The antibody covered a surface of its target, a nuclear transport factor 2 family protein from Alphaproteobacteria, made up of one face of the N-terminal helix, a neighbouring strand, and the short helix and loop leading into that strand. Charged and nonpolar side chains lay side by side across it.

Target sequence: MSESKDAVLRFYEAAASGDPDALAATVHEDFRAEAPPMLPWGGVTEGRDAVIARILPQLAANLNLETLKIASIYGEGEKVFVTLTAETLRGEPVMLGEDWTLRDGKPAAVRVYWFDPRPITDALAD

Starting antibody Fv: VH: QVQLQQSGAELVRPGTSVKISCKASGYDFRSGRMGWVKQRPGHGLEWIGDIFLFINYINYNEKFKGKATLTADTSSSTAYMQLSSLTSEDSAVYFCATTIGGVMYWGQGTTLTVSS VL: DIQMTQSSSSFSVSLGDRTTITCKASEDIDNRLAWFQQKPGNAPRLLISGASTLATGVPSRFSGSGSGKDYTLSITSLQTEDVATYYCQQYKSMLLTFGGGTKLEIK

This is the structural model for those sequences.
Amino acid sequence: MSESKDAVLRFYEAAASGDPDALAATVHEDFRAEAPPMLPWGGVTEGRDAVIARILPQLAANLNLETLKIASIYGEGEKVFVTLTAETLRGEPVMLGEDWTLRDGKPAAVRVYWFDPRPITDALAD
Amino acid sequence: QVQLQQSGAELVRPGTSVKISCKASGYDFRSGRMGWVKQRPGHGLEWIGDIFLFINYINYNEKFKGKATLTADTSSSTAYMQLSSLTSEDSAVYFCATTIGGVMYWGQGTTLTVSS
Amino acid sequence: DIQMTQSSSSFSVSLGDRTTITCKASEDIDNRLAWFQQKPGNAPRLLISGASTLATGVPSRFSGSGSGKDYTLSITSLQTEDVATYYCQQYKSMLLTFGGGTKLEIK
Repeated sequence: MSESKDAVLRFYEAAASGDPDALAATVHEDFRAEAPPMLPWGGVTEGRDAVIARILPQLAANLNLETLKIASIYGEGEKVFVTLTAETLRGEPVMLGEDWTLRDGKPAAVRVYWFDPRPITDALAD
Repeated sequence: QVQLQQSGAELVRPGTSVKISCKASGYDFRSGRMGWVKQRPGHGLEWIGDIFLFINYINYNEKFKGKATLTADTSSSTAYMQLSSLTSEDSAVYFCATTIGGVMYWGQGTTLTVSS
Repeated sequence: DIQMTQSSSSFSVSLGDRTTITCKASEDIDNRLAWFQQKPGNAPRLLISGASTLATGVPSRFSGSGSGKDYTLSITSLQTEDVATYYCQQYKSMLLTFGGGTKLEIK
């Protein structure tokens, strides 16, 4: 079994719990996240607490999290790739890829790819 | 008060399928992970799999892939396990279980008897 | 797969005595271990999580210890209501596995 996949799944489990201390415990303190620059939360966010404070509220404000689904998850060594599907608050489908890097079995970084960011960027133009 | 209420005992013939339900109450169903456990005399407890409702991800024990199918209906706060191609080896008590705030809650169990 | 081994399948203990139940993992599970008590006809009951954290409502005569691969459930001042089967479970892996169980009887 790939222990690397479990590390990422535990991040999502902690996120679902609504317990911010549990969530913080799933990643390294220097955790960094990178998102497509055209998104409101785009670019690089350095540090676990900054990622939690800046990125997660933006996702909740733009996506219908009840529709969130892991389509696939692959893991080997200290790399995990996740594909996710969801809908925007207007019901428009989106697909995301997440490139997770672990350090000592614990997430240290994630880079997020959007198949098509226009459901988000078009809503901003309105 | 978190409660898990399972469907009643089943007596079925080999080769058929059965669907066991687990109705949850007293917590936000979508925030949880619902697991299923098989218990036979002499075999202890075996984890079958779980459905991680927040991300709609199902994690199966490899031994039960093809045997068990886990689903959930968030509108009714009900999880389901379907067991297919039943044999006498599937005769067991099946439990659903979830963890909320570090506390584990179990259903009362559903006895399945497959009569050959 | 992480295998969990409970070396004793059953044993008898006198009321008021101390007893220990052991559980060995096939690999280091970093204290991600739970202990359950199950009485006939009932669902399992969580006693301990995180190897040593007592669950709400569990009497203080129960305690857990250990690290790495080797874990122990201790029961002091054994009571009649402690007659049950005890299971360990690892949750370091999302592929959850249980020990085979240890049945505790009062002689």

All structures and binding effects here were computed rather than measured, so experiments might show otherwise. Numbering runs sequentially along each chain; antibody residues are marked VH or VL, and unmarked ones belong to the target.

At the start, CDR-H2 spanned the site. VH F52 rested against Y12, E13 and A16, VH F54 against A16, and VH I55 against Y12, L68 and I70, with a backbone-to-backbone hydrogen bond to I70. VH N56 met K69, and VH Y57 covered L9, I70 and I73. In CDR-H1, VH R30 lay against E66 and VH R33 formed a salt bridge with E13. In CDR-L3, VL M94 touched D6, L9 and R10, while backbone hydrogen bonds tied the loop to D6 and R10. This was the first working design, the one to which swaps were applied until a better one replaced it.

## Design 1: VH F52R

The CDR-H2 swap VH F52R was predicted to diminish binding severely. The phenylalanine had lain against Y12, E13 and A16, whereas with arginine the antibody could not be placed reliably. Although E13 offered an opposite charge, this partly nonpolar spot probably accommodated a long, charged side chain poorly. The swap was dropped.

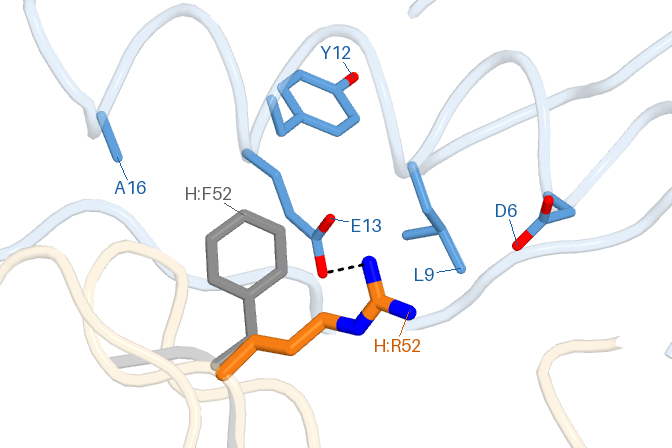
VH F52R, with the old side chain in gray, the new one in orange, and target D6, L9, Y12, E13 and A16 in blue. Dashes in these pictures mark polar contacts in a single prediction; the text follows the consensus of the predictions, so the two can differ.

## Design 2: VH F52L

At the same position, VH F52L was predicted to boost binding. Leucine kept the contact with E13, gave up Y12 and A16, and reached L9. A smaller side chain that was still hydrophobic may have fitted more comfortably against the helix. This became the working design.

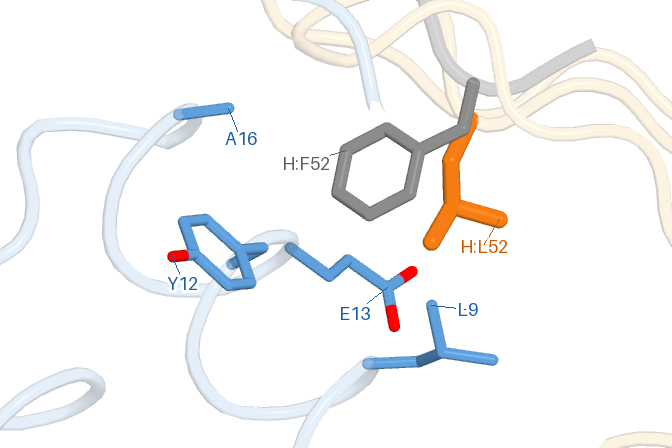
VH F52L beside target L9, Y12, E13 and A16.

## Design 3: VH R33V

Predicted binding diminished with VH R33V, in CDR-H1. Arginine had formed a salt bridge with E13, despite lying near the similarly charged R10. With valine, the antibody adopted a different pose, in which the new residue touched P57, outside the original site. The salt bridge therefore seemed to help position the antibody, and arginine stayed.

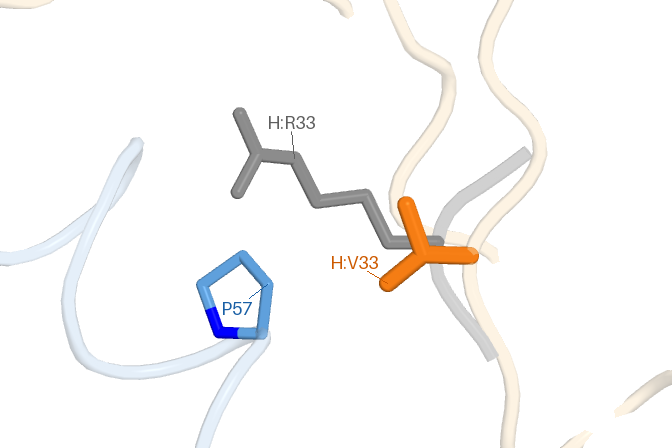
VH R33V near target P57, with the old binder laid onto the new pose.

## Design 4: VL M94E

VL M94E, in CDR-L3, was predicted to diminish binding sharply. Methionine had nestled against D6, L9 and R10, with a backbone hydrogen bond to D6. The variant gave no trustworthy pose, but glutamate would plausibly have been repelled by D6 and made a poor partner for the nonpolar L9. It was not kept.

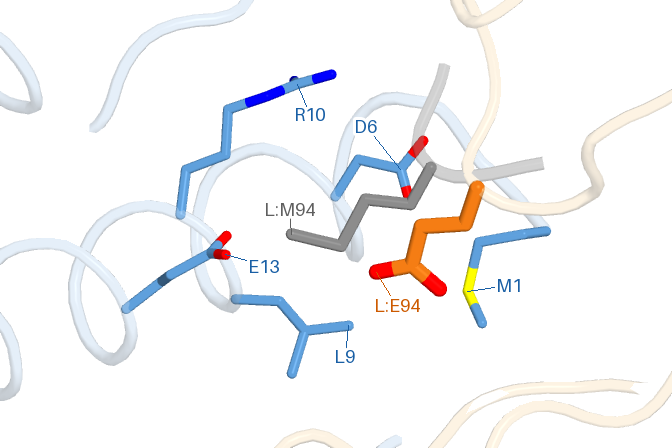
VL M94E with target D6, L9, R10 and E13.

## Design 5: VH F54I

Back in CDR-H2, VH F54I was expected to diminish binding. Phenylalanine had touched A16 and L68, while isoleucine touched Y12 and A16. Isoleucine branches close to the backbone and has a shorter reach, so its shape may have mattered, though the contacts alone did not settle the cause. The working design was unchanged.

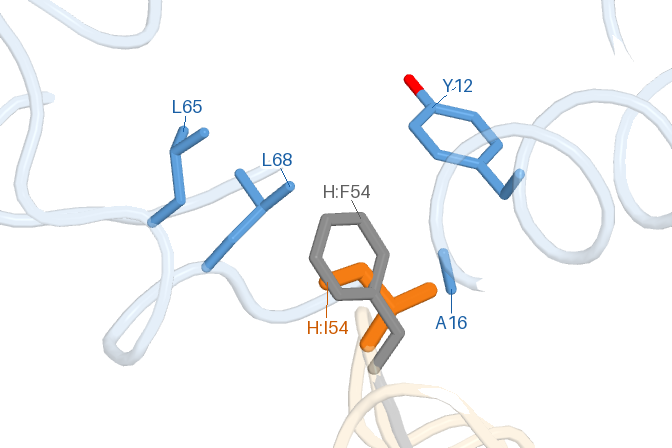
VH F54I among target Y12, A16, L65 and L68.

## Design 6: VL E27K

The CDR-L1 charge reversal VL E27K left predicted binding about the same. Glutamate had been near the negatively charged E3 in the starting model, but it had no persistent target contact in the working design, and lysine made none either. Water screens exposed charges well, which may explain the indifference. Glutamate remained.

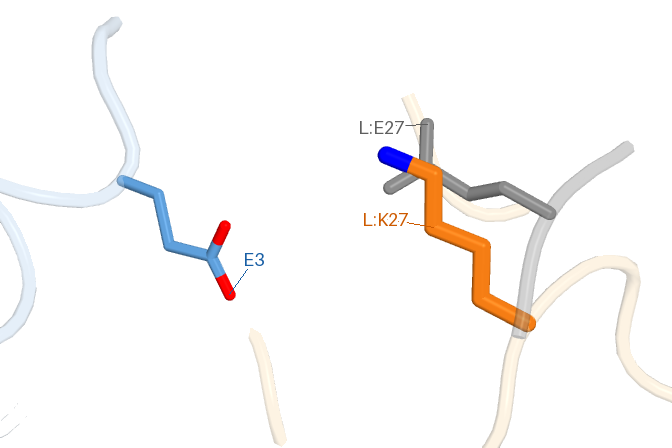
VL E27K and target E3.

## Design 7: VH N56S

VH N56S, in CDR-H2, made little difference to predicted binding. Asparagine had only grazed K69, and serine brushed L68 and K69 just as lightly. Neither small polar side chain appeared to contribute much, and the swap was set aside.

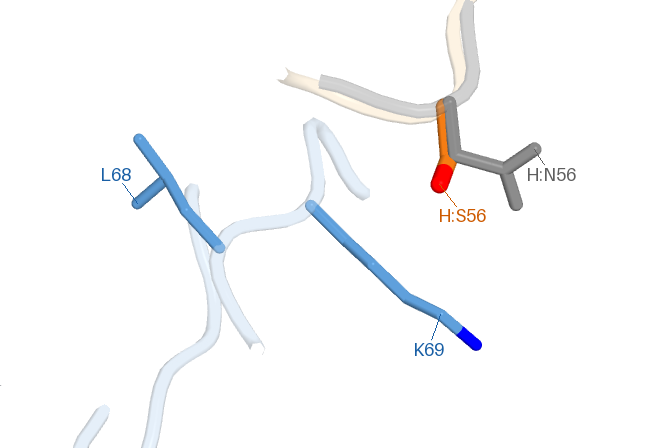
VH N56S next to target L68 and K69.

## Design 8: VH F54L + VL M94F

Together, VH F54L + VL M94F were predicted to boost binding. In CDR-H2, the new leucine lay against Y12, A15 and A16, where phenylalanine had met A16 and L68. Nearby, VH L52 exchanged L9 for Y12. In CDR-L3, the new phenylalanine preserved methionine's contacts with D6, L9 and R10, including the backbone hydrogen bond.

The pair may have improved the nonpolar fit along the helix, but neither swap was tested alone, so neither could take the credit. Both entered the working design.

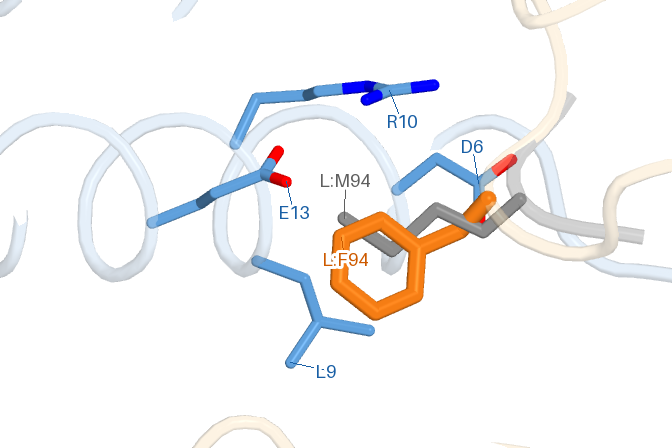
VL M94F against target D6, L9, R10 and E13.

## Design 9: VH N56D

Predicted binding held roughly steady with VH N56D. Asparagine had skimmed L68, K69 and I70, and aspartate stayed in faint contact with K69 and I70. No salt bridge to K69 appeared, a reminder that neighbouring opposite charges need not pair. The swap was not carried forward.

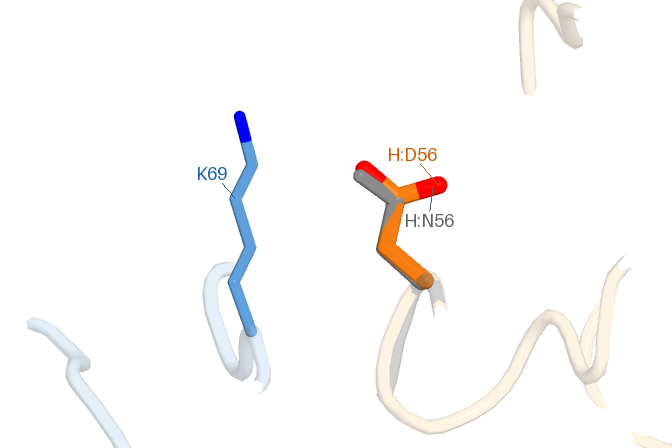
VH N56D beside target K69.

## Design 10: VH L52F

Restoring the original residue with VH L52F was predicted to diminish binding greatly. Phenylalanine retained Y12 and E13 and added A16, while VH N56 gained contact with K69 and a hydrogen bond to the L68 backbone. However, VH L54 lost Y12 and A15, and VH R30 lost a hydrogen bond to the L65 backbone.

The larger ring probably gained its contacts at its neighbours' expense. As in design 2, leucine was favored, and it stayed.

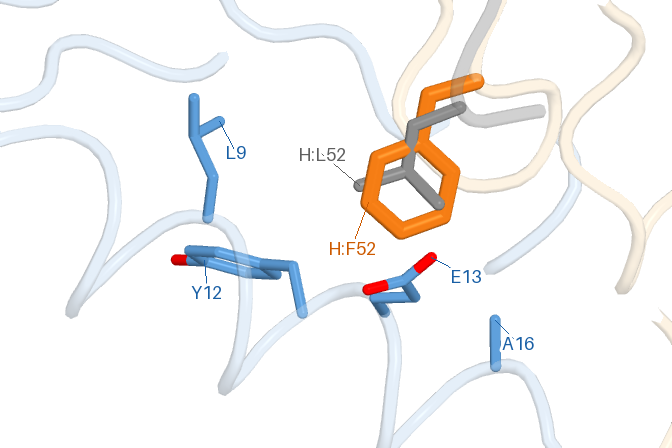
VH L52F with target L9, Y12, E13 and A16.

## Design 11: VH G32A

Adding a methyl group in CDR-H1 through VH G32A had essentially no effect on predicted binding. Neither glycine nor alanine maintained contact with the target. VH R33 and VL F94 both gained packing against E13, without evident benefit, and glycine was retained.

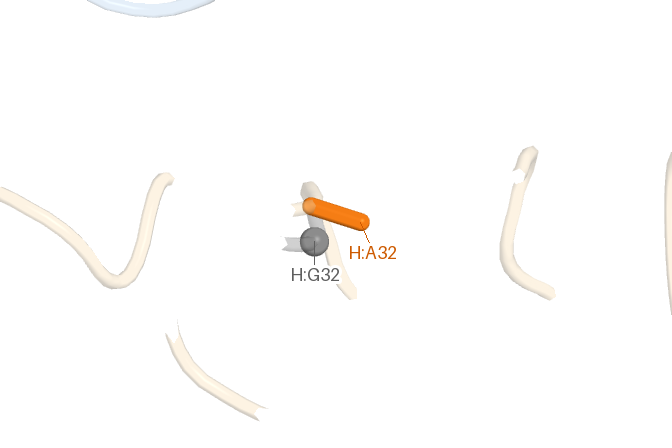
VH G32A, with no target residue close enough to be drawn.

## Design 12: VH S31N + VL F94L

The pair VH S31N + VL F94L was predicted to diminish binding drastically. The CDR-H1 serine had scarcely reached A16 and S17, whereas VL F94 had sat against D6, L9 and R10. No dependable pose emerged for the variant. Losing the aromatic ring was a plausible cause, but the asparagine could not be ruled out. Both swaps were discarded.

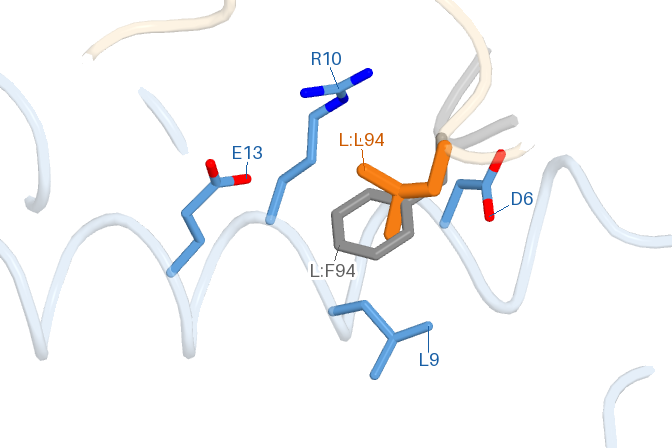
VL F94L with target D6, L9, R10 and E13.

## Design 13: VH L52Y + VH L54P

Modelled binding diminished steeply with VH L52Y + VH L54P. Between them, the leucines had covered Y12, E13, A15 and A16; after the swaps, the antibody's placement was uncertain. Tyrosine may have revived the crowding suspected with phenylalanine, and proline, which restricts the backbone, may have distorted CDR-H2. Their effects could not be separated, and both leucines stayed.

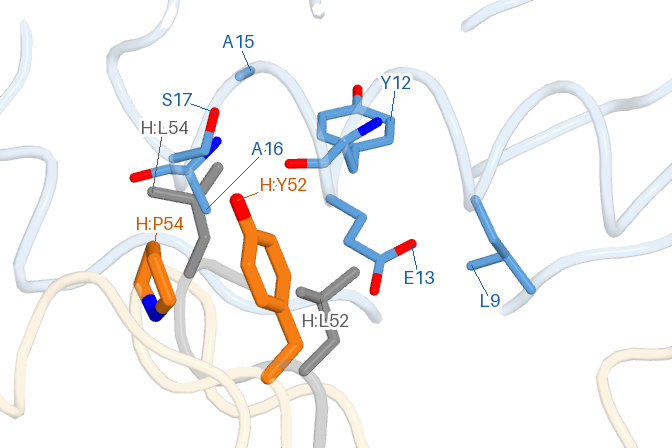
VH L52Y + VH L54P laid onto the earlier design's pose, near target L9, Y12, E13, A15, A16 and S17.

## Design 14: VH I55V

Trimming one carbon in CDR-H2 with VH I55V was predicted to boost binding. Valine kept isoleucine's contacts with Y12, L68 and I70, along with the backbone-to-backbone hydrogen bond to I70. Elsewhere, VH N56 settled against K69 and VL F94 reached E13, while VH L54 lost Y12. The smaller residue perhaps let the loop sit more easily against the strand. This became the working design.

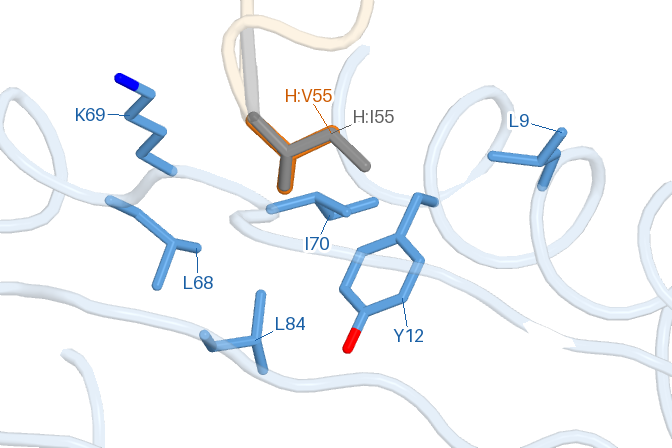
VH I55V among target L9, Y12, L68, K69, I70 and L84.

## Design 15: VH G102D

In CDR-H3, VH G102D was predicted to leave binding much as it was. Neither residue engaged the target consistently, so the added charge presumably lay clear of the interface. The swap was not adopted.

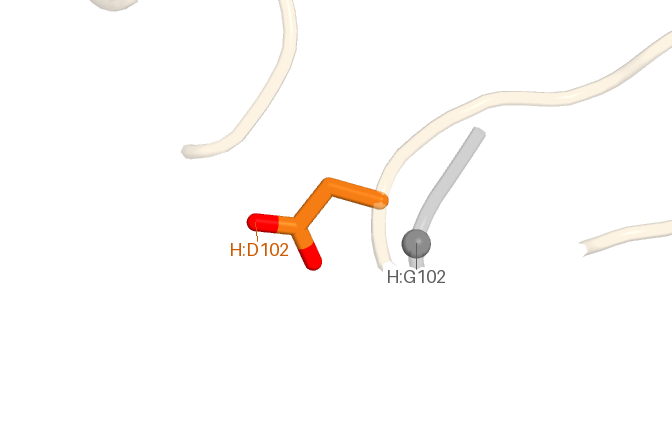
VH G102D, with no target residue near enough to appear.

## Design 16: VH R30G + VL F94P

VH R30G + VL F94P was predicted to diminish binding by a wide margin. The arginine had touched E66 and hydrogen-bonded to the L65 backbone. The phenylalanine had covered D6, L9, R10 and E13, with a backbone hydrogen bond to D6.

The variant could not be positioned with confidence. Glycine removed a whole side chain, and proline removed both an aromatic ring and a backbone NH, so either swap could have been responsible. Neither was kept.

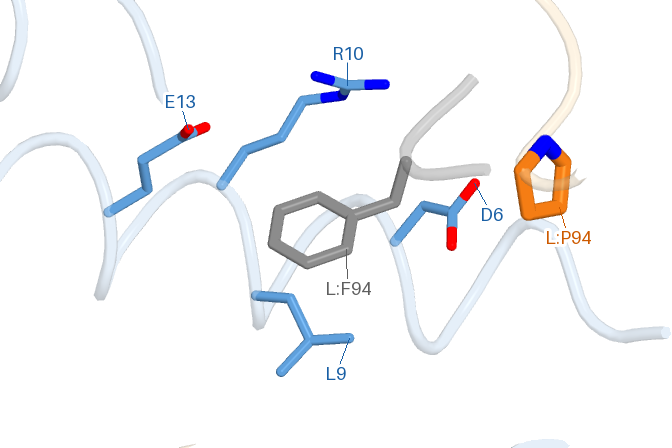
VL F94P laid onto the earlier design's pose, beside target D6, L9, R10 and E13.

## What the target wanted

Design 14 was the best overall, carrying VH F52L + VH F54L + VH I55V + VL M94F. These swaps were predicted to boost binding greatly over the start, and the interface was modelled with confidence.

Final antibody Fv: VH: QVQLQQSGAELVRPGTSVKISCKASGYDFRSGRMGWVKQRPGHGLEWIGDILLLVNYINYNEKFKGKATLTADTSSSTAYMQLSSLTSEDSAVYFCATTIGGVMYWGQGTTLTVSS VL: DIQMTQSSSSFSVSLGDRTTITCKASEDIDNRLAWFQQKPGNAPRLLISGASTLATGVPSRFSGSGSGKDYTLSITSLQTEDVATYYCQQYKSFLLTFGGGTKLEIK

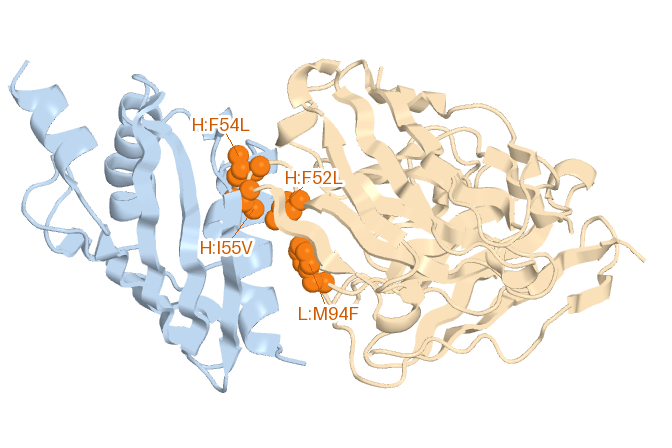
The whole final complex, with the target in pale blue, the binder in pale orange, and side chains that differ from the start as orange spheres.

The predictions favored compact hydrophobic side chains in CDR-H2: leucine at VH 52 against Y12 and E13, and valine at VH 55 against Y12, L68 and I70, with its backbone hydrogen bond intact. Leucine at VH 54, over A15 and A16, and phenylalanine at VL 94, along the helix from D6 to E13, were supported as a pair.

Around this core, the models favored arginine at VH 33, paired with E13. VH R30, VH Y57 and the backbone hydrogen bonds from VL K92 and VL S93 to R10 also belonged to the final interface, though their individual worth was untested. The swaps tried at VH 32, VH 56, VH 102 and VL 27 offered no clear gain.

The predictions argued against arginine or phenylalanine at VH 52, isoleucine at VH 54, valine at VH 33 and glutamate at VL 94. On the evidence of paired swaps only, they also suggested caution with tyrosine at VH 52, proline at VH 54 or VL 94, leucine at VL 94, glycine at VH 30 and asparagine at VH 31.